# Mutating an antibody Fv against PemK

The starting design was an antibody Fv modelled against the growth inhibitor PemK from Hyphomicrobiales.

Target sequence: MKRGDVVIVAAQGEHGKPRPALVVQNDLIDDVDTTLVCLITTSTEISAAFRLAVAPNASNGLVDHSHVMLDKTTMVLRRKCRAVVGRLSDAQMADVDLRLAFVLGLGG

Starting design: VH: QVQLVQSGAEVKKPGSSVKVSCKASGGKFSIYQYSWVRQAPGQGLEYLGYIKPIMGKDRYNQKFKGRVTITADKSTSTAYMELSSLRSEDTAVYYCARVEFDRSILKPVFYWGQGTMVTVSS VL: DVVMTQSPLSLPVTLGQPASISCRSSQSLFGSDKVTTLYWFQQRPGQSPRRLIYKVSNRDSGVPDRFSGSGSGTDFTLKISRVEAEDVGVYYCMQWVTTIFTFGQGTKLEIK

In silico complex, binder last:
């Protein structure tokens, strides 16, 4: 599991459903049982600069038009990441980097 | 070692339905995409649709307008394709294919079943 | 629906000669992710399809270098520099710019 992968995070409880997420943790951080992800939603909420629209395709493994919620970086257990279904392109990850820097107040 | 074993050949009458099974082995059944493709005799490949069991999602080629239903049974590691209101032009070999993301080569790969001949005749 | 149109549909070729197959899509296959998802498949008689080329021009593992793909937008080409006897079969272009595949009609390559 590497930065840029689209993974399916296991649901908790009987009523939760598995959710897609984007791995954003630095690959050099490998001696922990957790990783940082941004959840991916199909919500059509008006996008701010911190949400990246992603059209579904074979490379990313998504099934619906989606948004990466870069404003909701979340820690998950690595064992809860049940599958890698694809990854975002290098161009998309460059955009992710810029938006994460904005959300986190990096560079000014 | 990935194996996809499909159910045997079927002969059907027009207007009836057929349900083809695709039993998968190798890996964890629910995390892959199971796609269905058919090929009429002497004709090209035609995509029917897919299911992604882990995401609870299925999608279909609009050409089949509600005649095709694709399902999966995690307990038996089996994907199914059901085609209803059969016509003579539905005579074809029906293939299942497992599509998975291969991290080592960073692209989807395909594993194919052996095919199931479905013949629709009166 | 994305319609894929191949030309020619039948391609008789002399052994050792080049072959060229054209594929046109009804809409651009260049995705918002900056990736063009055009694939080429080969189906030998009596066999399941085999992917030859992914993302327009990249050969799959084990595909000989006599196969090459090119193109952009809506127009794509598969070339075989020197046709060999084992190349007999049907060649399909396929798009996956959406979540549903669509195939071209197929091009039957035969040795004349």
């Amino acid at each position: 599991m590497k930065r840029g992968d689209v993974v399916i995070v296991a649901a908790q409880g009987e009523h939760g459903k598995p959710r897609p997420a984007l791995v954003v943790q630095n690959d050099l951080i490998d001696d922990v049982d957790t990783t940082l992800v941004c959840l991916i939603t199909t919500s059509t909420e008006i996008s701010a600069a911190f949400r990246l629209a992603v059209a579904p395709n074979a490379s990313n493994g998504l099934v619906d038009h989606s948004h990466v919620m870069l404003d909701k970086t979340t820690m998950v257990l690595r064992r809860k990441c049940r599958a890698v279904v694809g990854r975002l392109s290098d161009a998309q990850m460059a955009d992710v980097d810029l938006r994460l820097a904005f959300v986190l107040g990096l560079g000014g | 070692q990935v194996q996809l074993v499909q159910s045997g050949a079927e002969v059907k009458k027009p207007g009836s339905s057929v349900k083809v099974s695709c039993k998968a082995s190798g890996g964890k059944f629910s995390i892959y995409q199971y796609s269905w493709v058919r090929q009429a005799p002497g004709q090209g490949l035609e995509y029917l649709g897919y299911i992604k069991p882990i995401m609870g999602k299925d999608r279909y080629n609009q050409k089949f307008k509600g005649r095709v239903t694709i399902t999966a049974d995690k307990s038996t590691s089996t994907a199914y394709m059901e085609l209803s209101s059969l016509r003579s032009e539905d005579t074809a070999v029906y293939y299942c294919a497992r599509v998975e993301f291969d991290r080592s080569i960073l692209k989807p790969v395909f594993y194919w079943g052996q095919g199931t001949m479905v013949t629709v005749s009166s | 629906d994305v319609v894929m149109t191949q030309s020619p549909l039948s391609l008789p070729v002399t052994l050792g000669q080049p072959a060229s197959i054209s594929c046109r899509s009804s809409q651009s296959l260049f995705g918002s992710d900056k990736v063009t998802t055009l694939y080429w498949f080969q189906q030998r008689p009596g066999q399941s399809p085999r992917r030859l080329i992914y993302k327009v021009s990249n050969r799959d593992s084990g595909v000989p270098d006599r196969f090459s793909g090119s193109g952009s937008g809506t127009d794509f080409t598969l070339k075989i520099s020197r046709v060999e006897a084992e190349d007999v079969g049907v060649y399909y272009c396929m798009q996956w710019v959406t979540t549903i595949f669509t195939f071209g009609q197929g091009t039957k390559l035969e040795i004349k």

Numbering runs sequentially along each chain. CDR-H2 covered target I8 and V63 and formed salt bridges with D64. CDR-H3 lay along the target strand from V84 to R87 and reached D5, while the light chain met the target around A58 and S89.

Structures and outcomes alike were computed rather than measured, with each effect drawn from a comparison of how predicted interfaces scored. The parent sequence means the best design at the time.

## Heavy K52F + I54V + L106Y

Heavy K52 hydrogen-bonded to the target G61 backbone and touched V63, heavy I54 rested against target I8, and heavy L106 grazed target R87. The mutant ranked worse than the parent sequence. It could not be placed reliably, so the loss of lysine's hydrogen bond is only a possible cause.

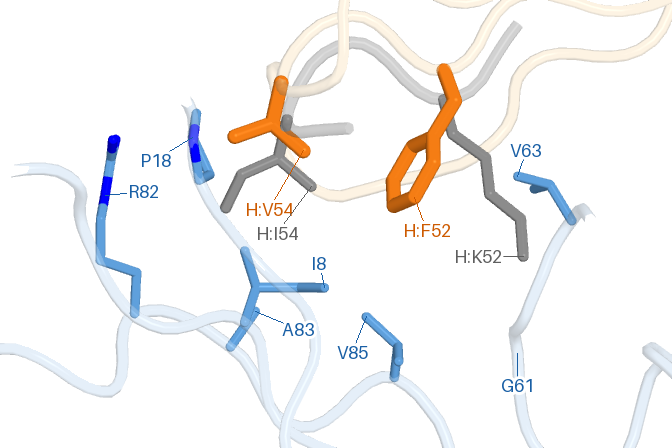
Heavy K52F + I54V overlaid on the parent pose near target I8, G61 and V63, with old side chains gray, new ones orange and target residues blue. These views use one predicted model apiece and draw its polar contacts as dashes; some don't hold up in repeat predictions, and the text doesn't count them.

## Heavy R59Y + R103Q + P108A

Heavy R59 and R103 formed salt bridges with target D64 and D5, respectively, and heavy P108 contacted target A58. Replacing them was predicted to diminish binding. The pose was uncertain, though neutral side chains could not have kept either charge pair.

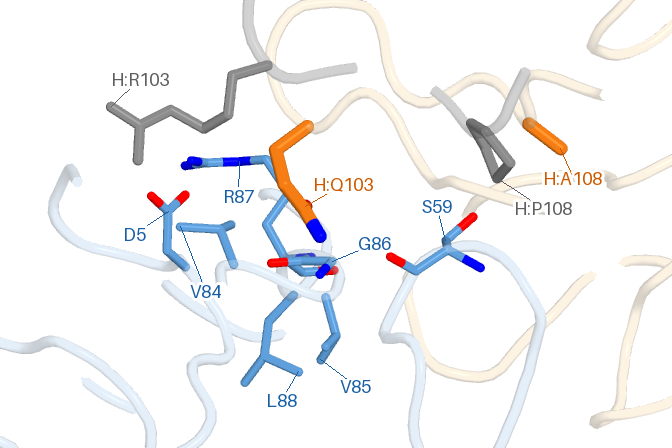
Heavy R103Q + P108A overlaid on the parent pose near target D5, S59 and V84.

## Light W96G

Light W96, in CDR-L3, leaned against target A58. With glycine there, the mutant scored far above the parent sequence and replaced it.

Light G96 only brushed target N57, but light F101 now reached target A58, heavy P108 reached target S59, and heavy R59 met target V63 as light T99 left it. The bulky indole had probably kept neighboring residues from settling against this loop.

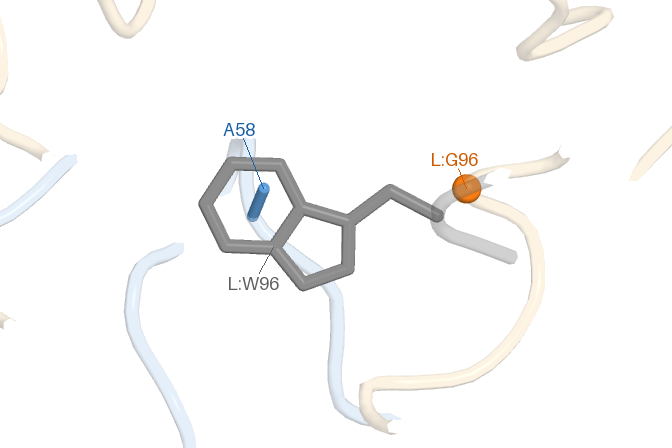
Light W96G beside target A58.

## Heavy I31M + light S32G + light V97Y

Heavy I31 sat against target A83, while light S32 skimmed target A55 and light V97 skimmed target P56 and N57. This combination ranked far worse than the parent sequence. No dependable pose emerged, so contacts could not explain the drop.

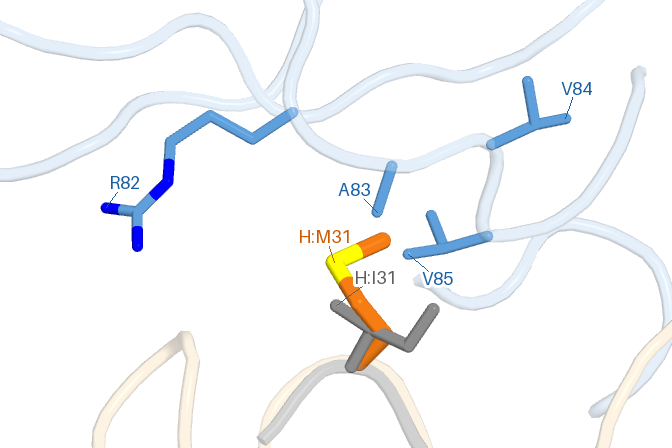
Heavy I31M overlaid on the parent pose near target R82 and A83.

## Light T37Y

Light T37, in CDR-L1, had no consistent contact with the target. Tyrosine scored about level with the parent sequence and was not kept. It hydrogen-bonded to target N57 and touched S59, and light K55 gained a hydrogen bond to target S59. However, heavy P108 lost target A58 and S59, which may have offset the gains.

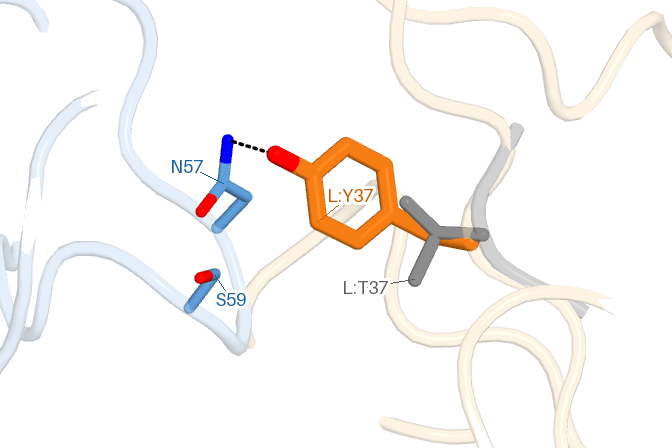
Light T37Y beside target N57 and S59.

## Heavy K28D

Heavy K28, in CDR-H1, held a positive charge close to target R82. Reversing it left predicted binding about unchanged, and the parent sequence stayed. Heavy D28 formed a salt bridge with target R82, which heavy S30 and I54 also contacted. The cost of shedding water may have cancelled the attraction.

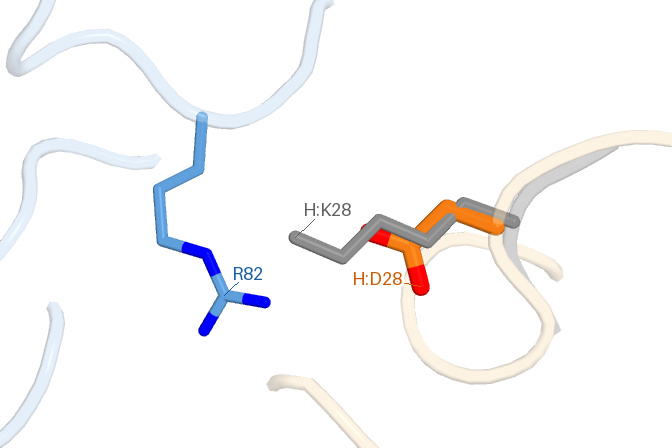
Heavy K28D beside target R82.

## Heavy K57R

Heavy K57, in CDR-H2, lay against target V63 and paired with D64. The arginine mutant scored below the parent sequence. Both interactions persisted, leaving the decline unexplained.

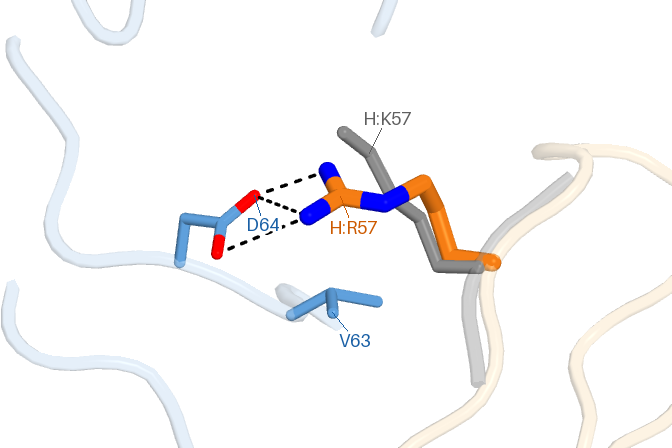
Heavy K57R beside target V63 and D64.

## Heavy I54L + heavy F101Y + light G96R

Heavy I54 touched target I8, heavy F101 covered target V84 through R87, and light G96 grazed target N57. These mutations were predicted to diminish binding sharply. The mutant had no trustworthy pose. Arginine may have restored crowding at light 96, but its effect was not isolated.

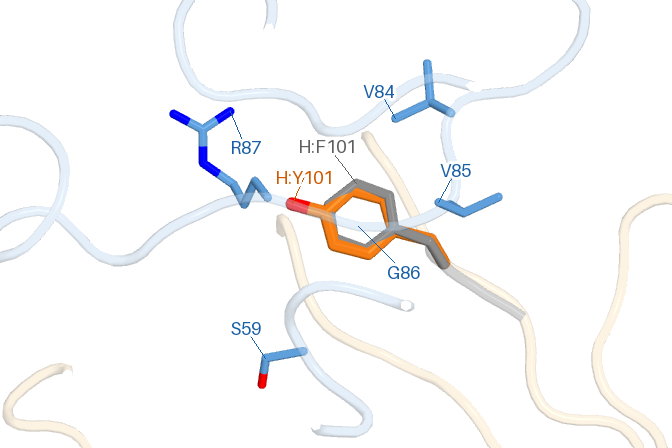
Heavy F101Y overlaid on the parent pose along target V84 through R87.

## Heavy I31L + R103L + P108Q

Heavy I31 contacted target A83, and heavy P108 contacted target A58 and S59. Heavy R103 bridged to target D5, touched K2 and V84, and lay near the like-charged R87. The mutant fell far below the parent sequence. Its placement was unresolved; losing the salt bridge or proline's stiffening of CDR-H3 could have contributed.

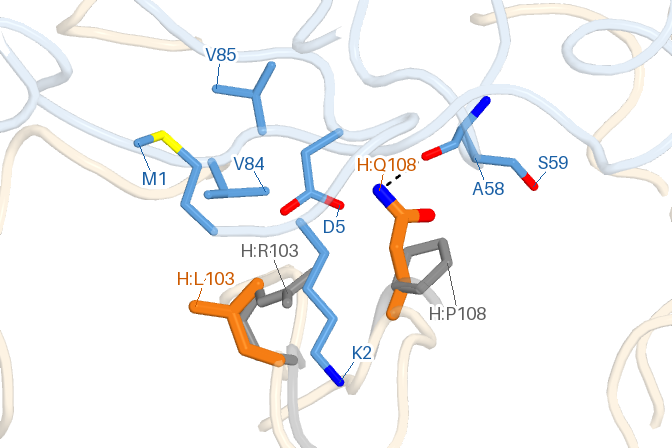
Heavy R103L + P108Q with target K2, D5, A58 and S59.

## Heavy M55Y

Heavy M55, in CDR-H2, nestled against target I8 and V63. Tyrosine ranked worse than the parent sequence, although it kept those contacts, reached target P20 and hydrogen-bonded to the G61 backbone. The contacts did not account for this; perhaps a rigid ring fitted less comfortably than flexible methionine.

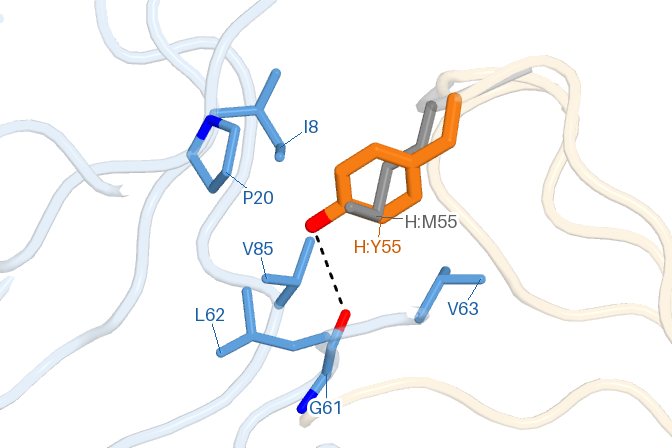
Heavy M55Y among target I8, P20, G61 and V63.

## Heavy K28D + light V35E + light T37Y

Heavy K28 still faced target R82, light V35 only brushed target S89, and light T37 lacked a steady partner. Together, the mutations were predicted to boost binding, and all were carried forward.

Heavy D28 paired with target R82, light E35 rested against target S89, and light Y37 hydrogen-bonded to target N57. Hydrogen bonds also linked light K55 to target S59 and the backbones of light G96 and target A58, while heavy P108 lost its hold on that loop. K28D and T37Y had each been neutral alone, so the gain could reflect V35E or the combination.

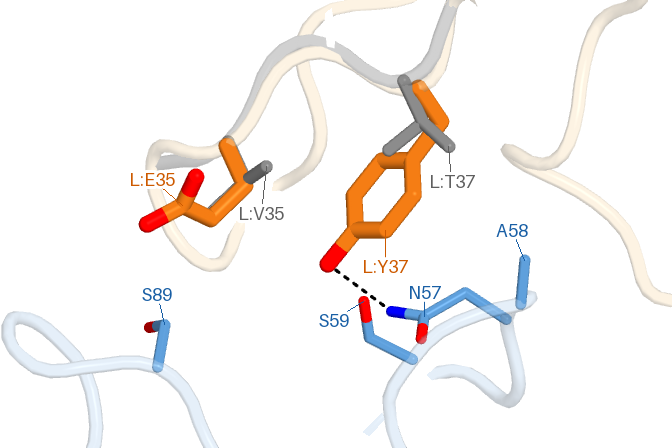
Light V35E + T37Y near target N57, S59 and S89.

## Heavy K107D

Heavy K107, in CDR-H3, made no lasting target contact. The aspartate mutant ranked far better and became the parent sequence.

Heavy D107 hydrogen-bonded to target S59, and heavy P108 regained target A58 and S59, though heavy R103 slipped off target V84. A short carboxylate is a good hydrogen-bond acceptor and probably helped seat CDR-H3 against the serine.

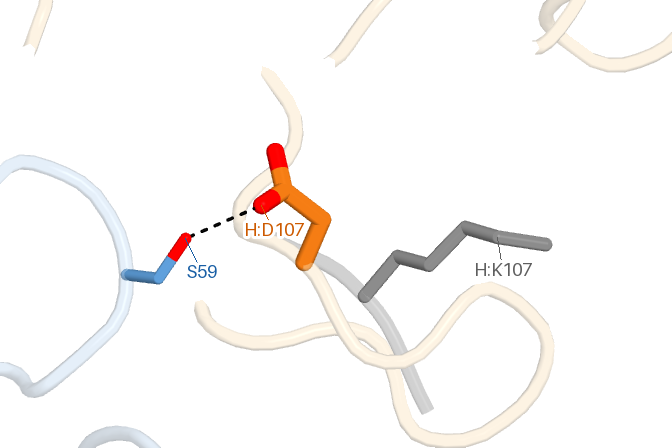
Heavy K107D beside target S59.

## Heavy D107I

This mutation exchanged the aspartate bonded to target S59 for isoleucine. It scored below the parent sequence. Heavy I107 found no steady partner, heavy P108 lost target S59, and light E35 lost target S89. The likely problem was that a hydrocarbon side chain cannot accept a hydrogen bond.

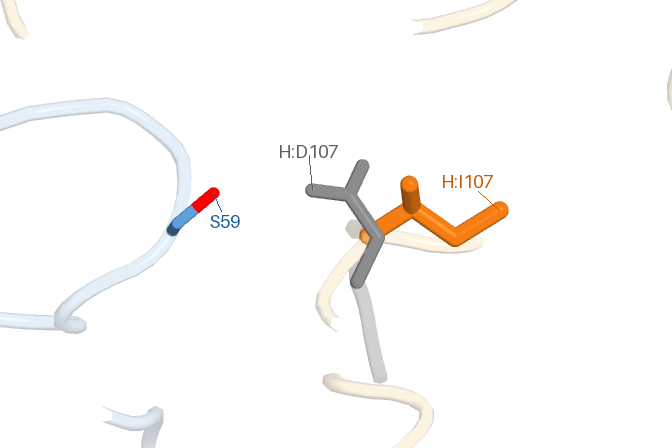
Heavy D107I beside target S59.

## Heavy S30T + F101L + P108D

Heavy S30 skimmed target R82, heavy F101 spanned target V84 through R87, and heavy P108 met target A58 and S59. The mutant ranked far worse than the parent sequence.

Heavy T30 had no regular contact, heavy L101 retained only target G86, and heavy D108 scarcely reached target A58. The bond from heavy D107 to target S59 also vanished. A loosened CDR-H3 seemed likely, though no single mutation could be blamed.

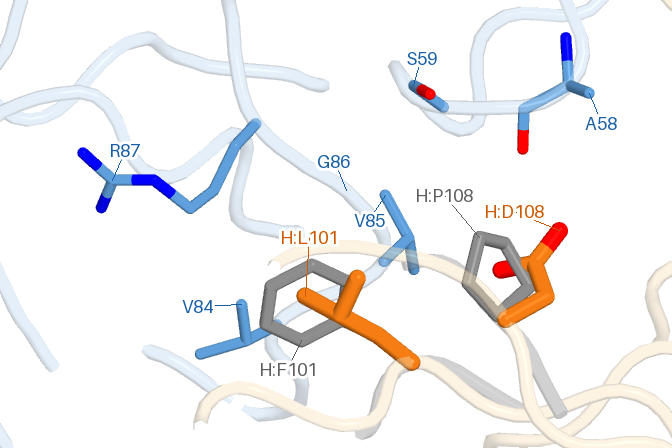
Heavy F101L + P108D with target A58, S59 and V84 through R87.

## Heavy D107T

Here threonine replaced heavy D107, the hydrogen-bond partner of target S59. The change was predicted to diminish binding. Threonine merely grazed that serine, while heavy Y50 lost target V63 and light Y39 lost target A58. Polarity alone apparently could not substitute for aspartate's reach or charge.

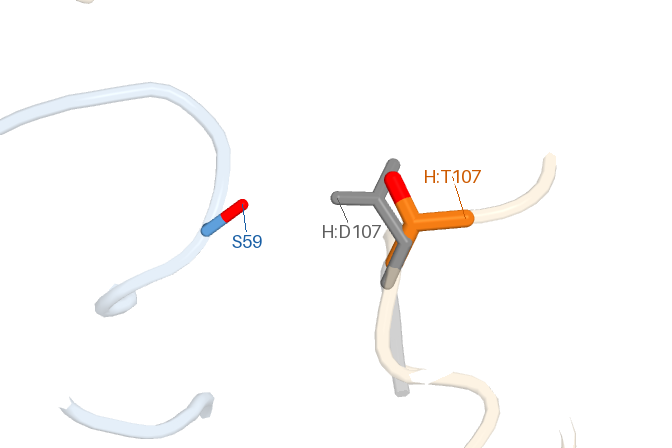
Heavy D107T beside target S59.

## Heavy M55N

Heavy M55 still covered target I8 and V63. With asparagine, the mutant scored far below the parent sequence. Both contacts disappeared, and heavy P108 lost target S59. Asparagine was probably too short and polar for this hydrophobic patch.

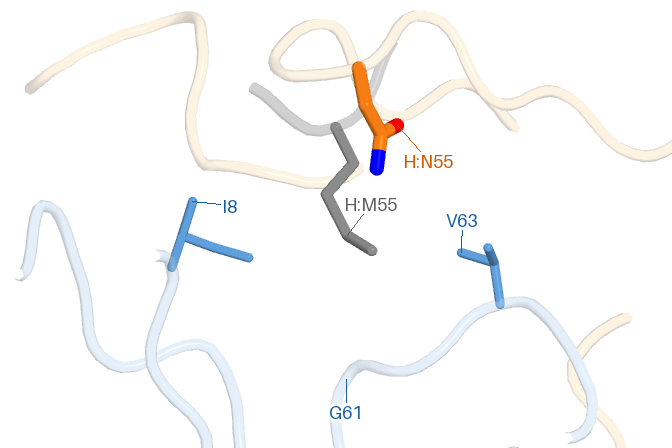
Heavy M55N near target I8, G61 and V63.

## The final design and what the target favors

The best design carried heavy K28D + K107D and light V35E + T37Y + W96G. It ranked far better than the start, with a confidently predicted interface.

Final design: VH: QVQLVQSGAEVKKPGSSVKVSCKASGGDFSIYQYSWVRQAPGQGLEYLGYIKPIMGKDRYNQKFKGRVTITADKSTSTAYMELSSLRSEDTAVYYCARVEFDRSILDPVFYWGQGTMVTVSS VL: DVVMTQSPLSLPVTLGQPASISCRSSQSLFGSDKETYLYWFQQRPGQSPRRLIYKVSNRDSGVPDRFSGSGSGTDFTLKISRVEAEDVGVYYCMQGVTTIFTFGQGTKLEIK

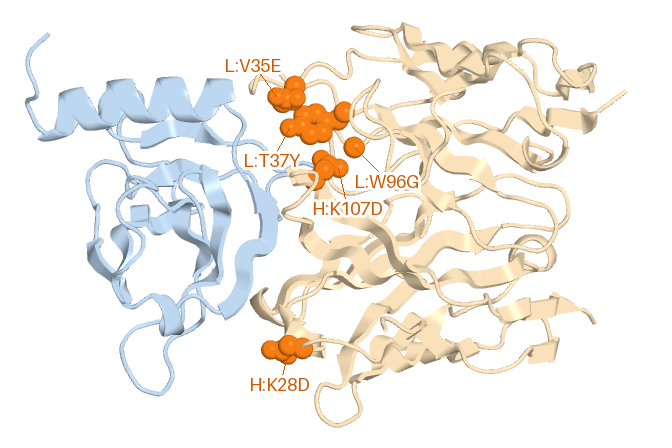
The final complex, with the target pale blue, the binder pale orange and side chains that differ from the start as orange spheres.

The predictions favored a close fit around target N57, A58 and S59. The clearest preferences were glycine over tryptophan at light 96, apparently to make room, and aspartate over lysine, isoleucine or threonine at heavy 107, where it hydrogen-bonded to target S59. Heavy D28, light E35 and light Y37 showed a benefit only as a group.

Target I8 and V63 were best served by flexible, hydrophobic methionine at heavy 55, and target D64 by lysine rather than arginine at heavy 57. The favored design also kept heavy K52 at target G61, heavy R59 and R103 opposite target D64 and D5, aromatic heavy F101 along the strand, and heavy P108 against the loop, though these were changed only in combinations.

The predictions argued against bulk at light 96, a short polar side chain or tyrosine at heavy 55, and replacing several established contacts at once. Added contacts alone did not ensure a better rank.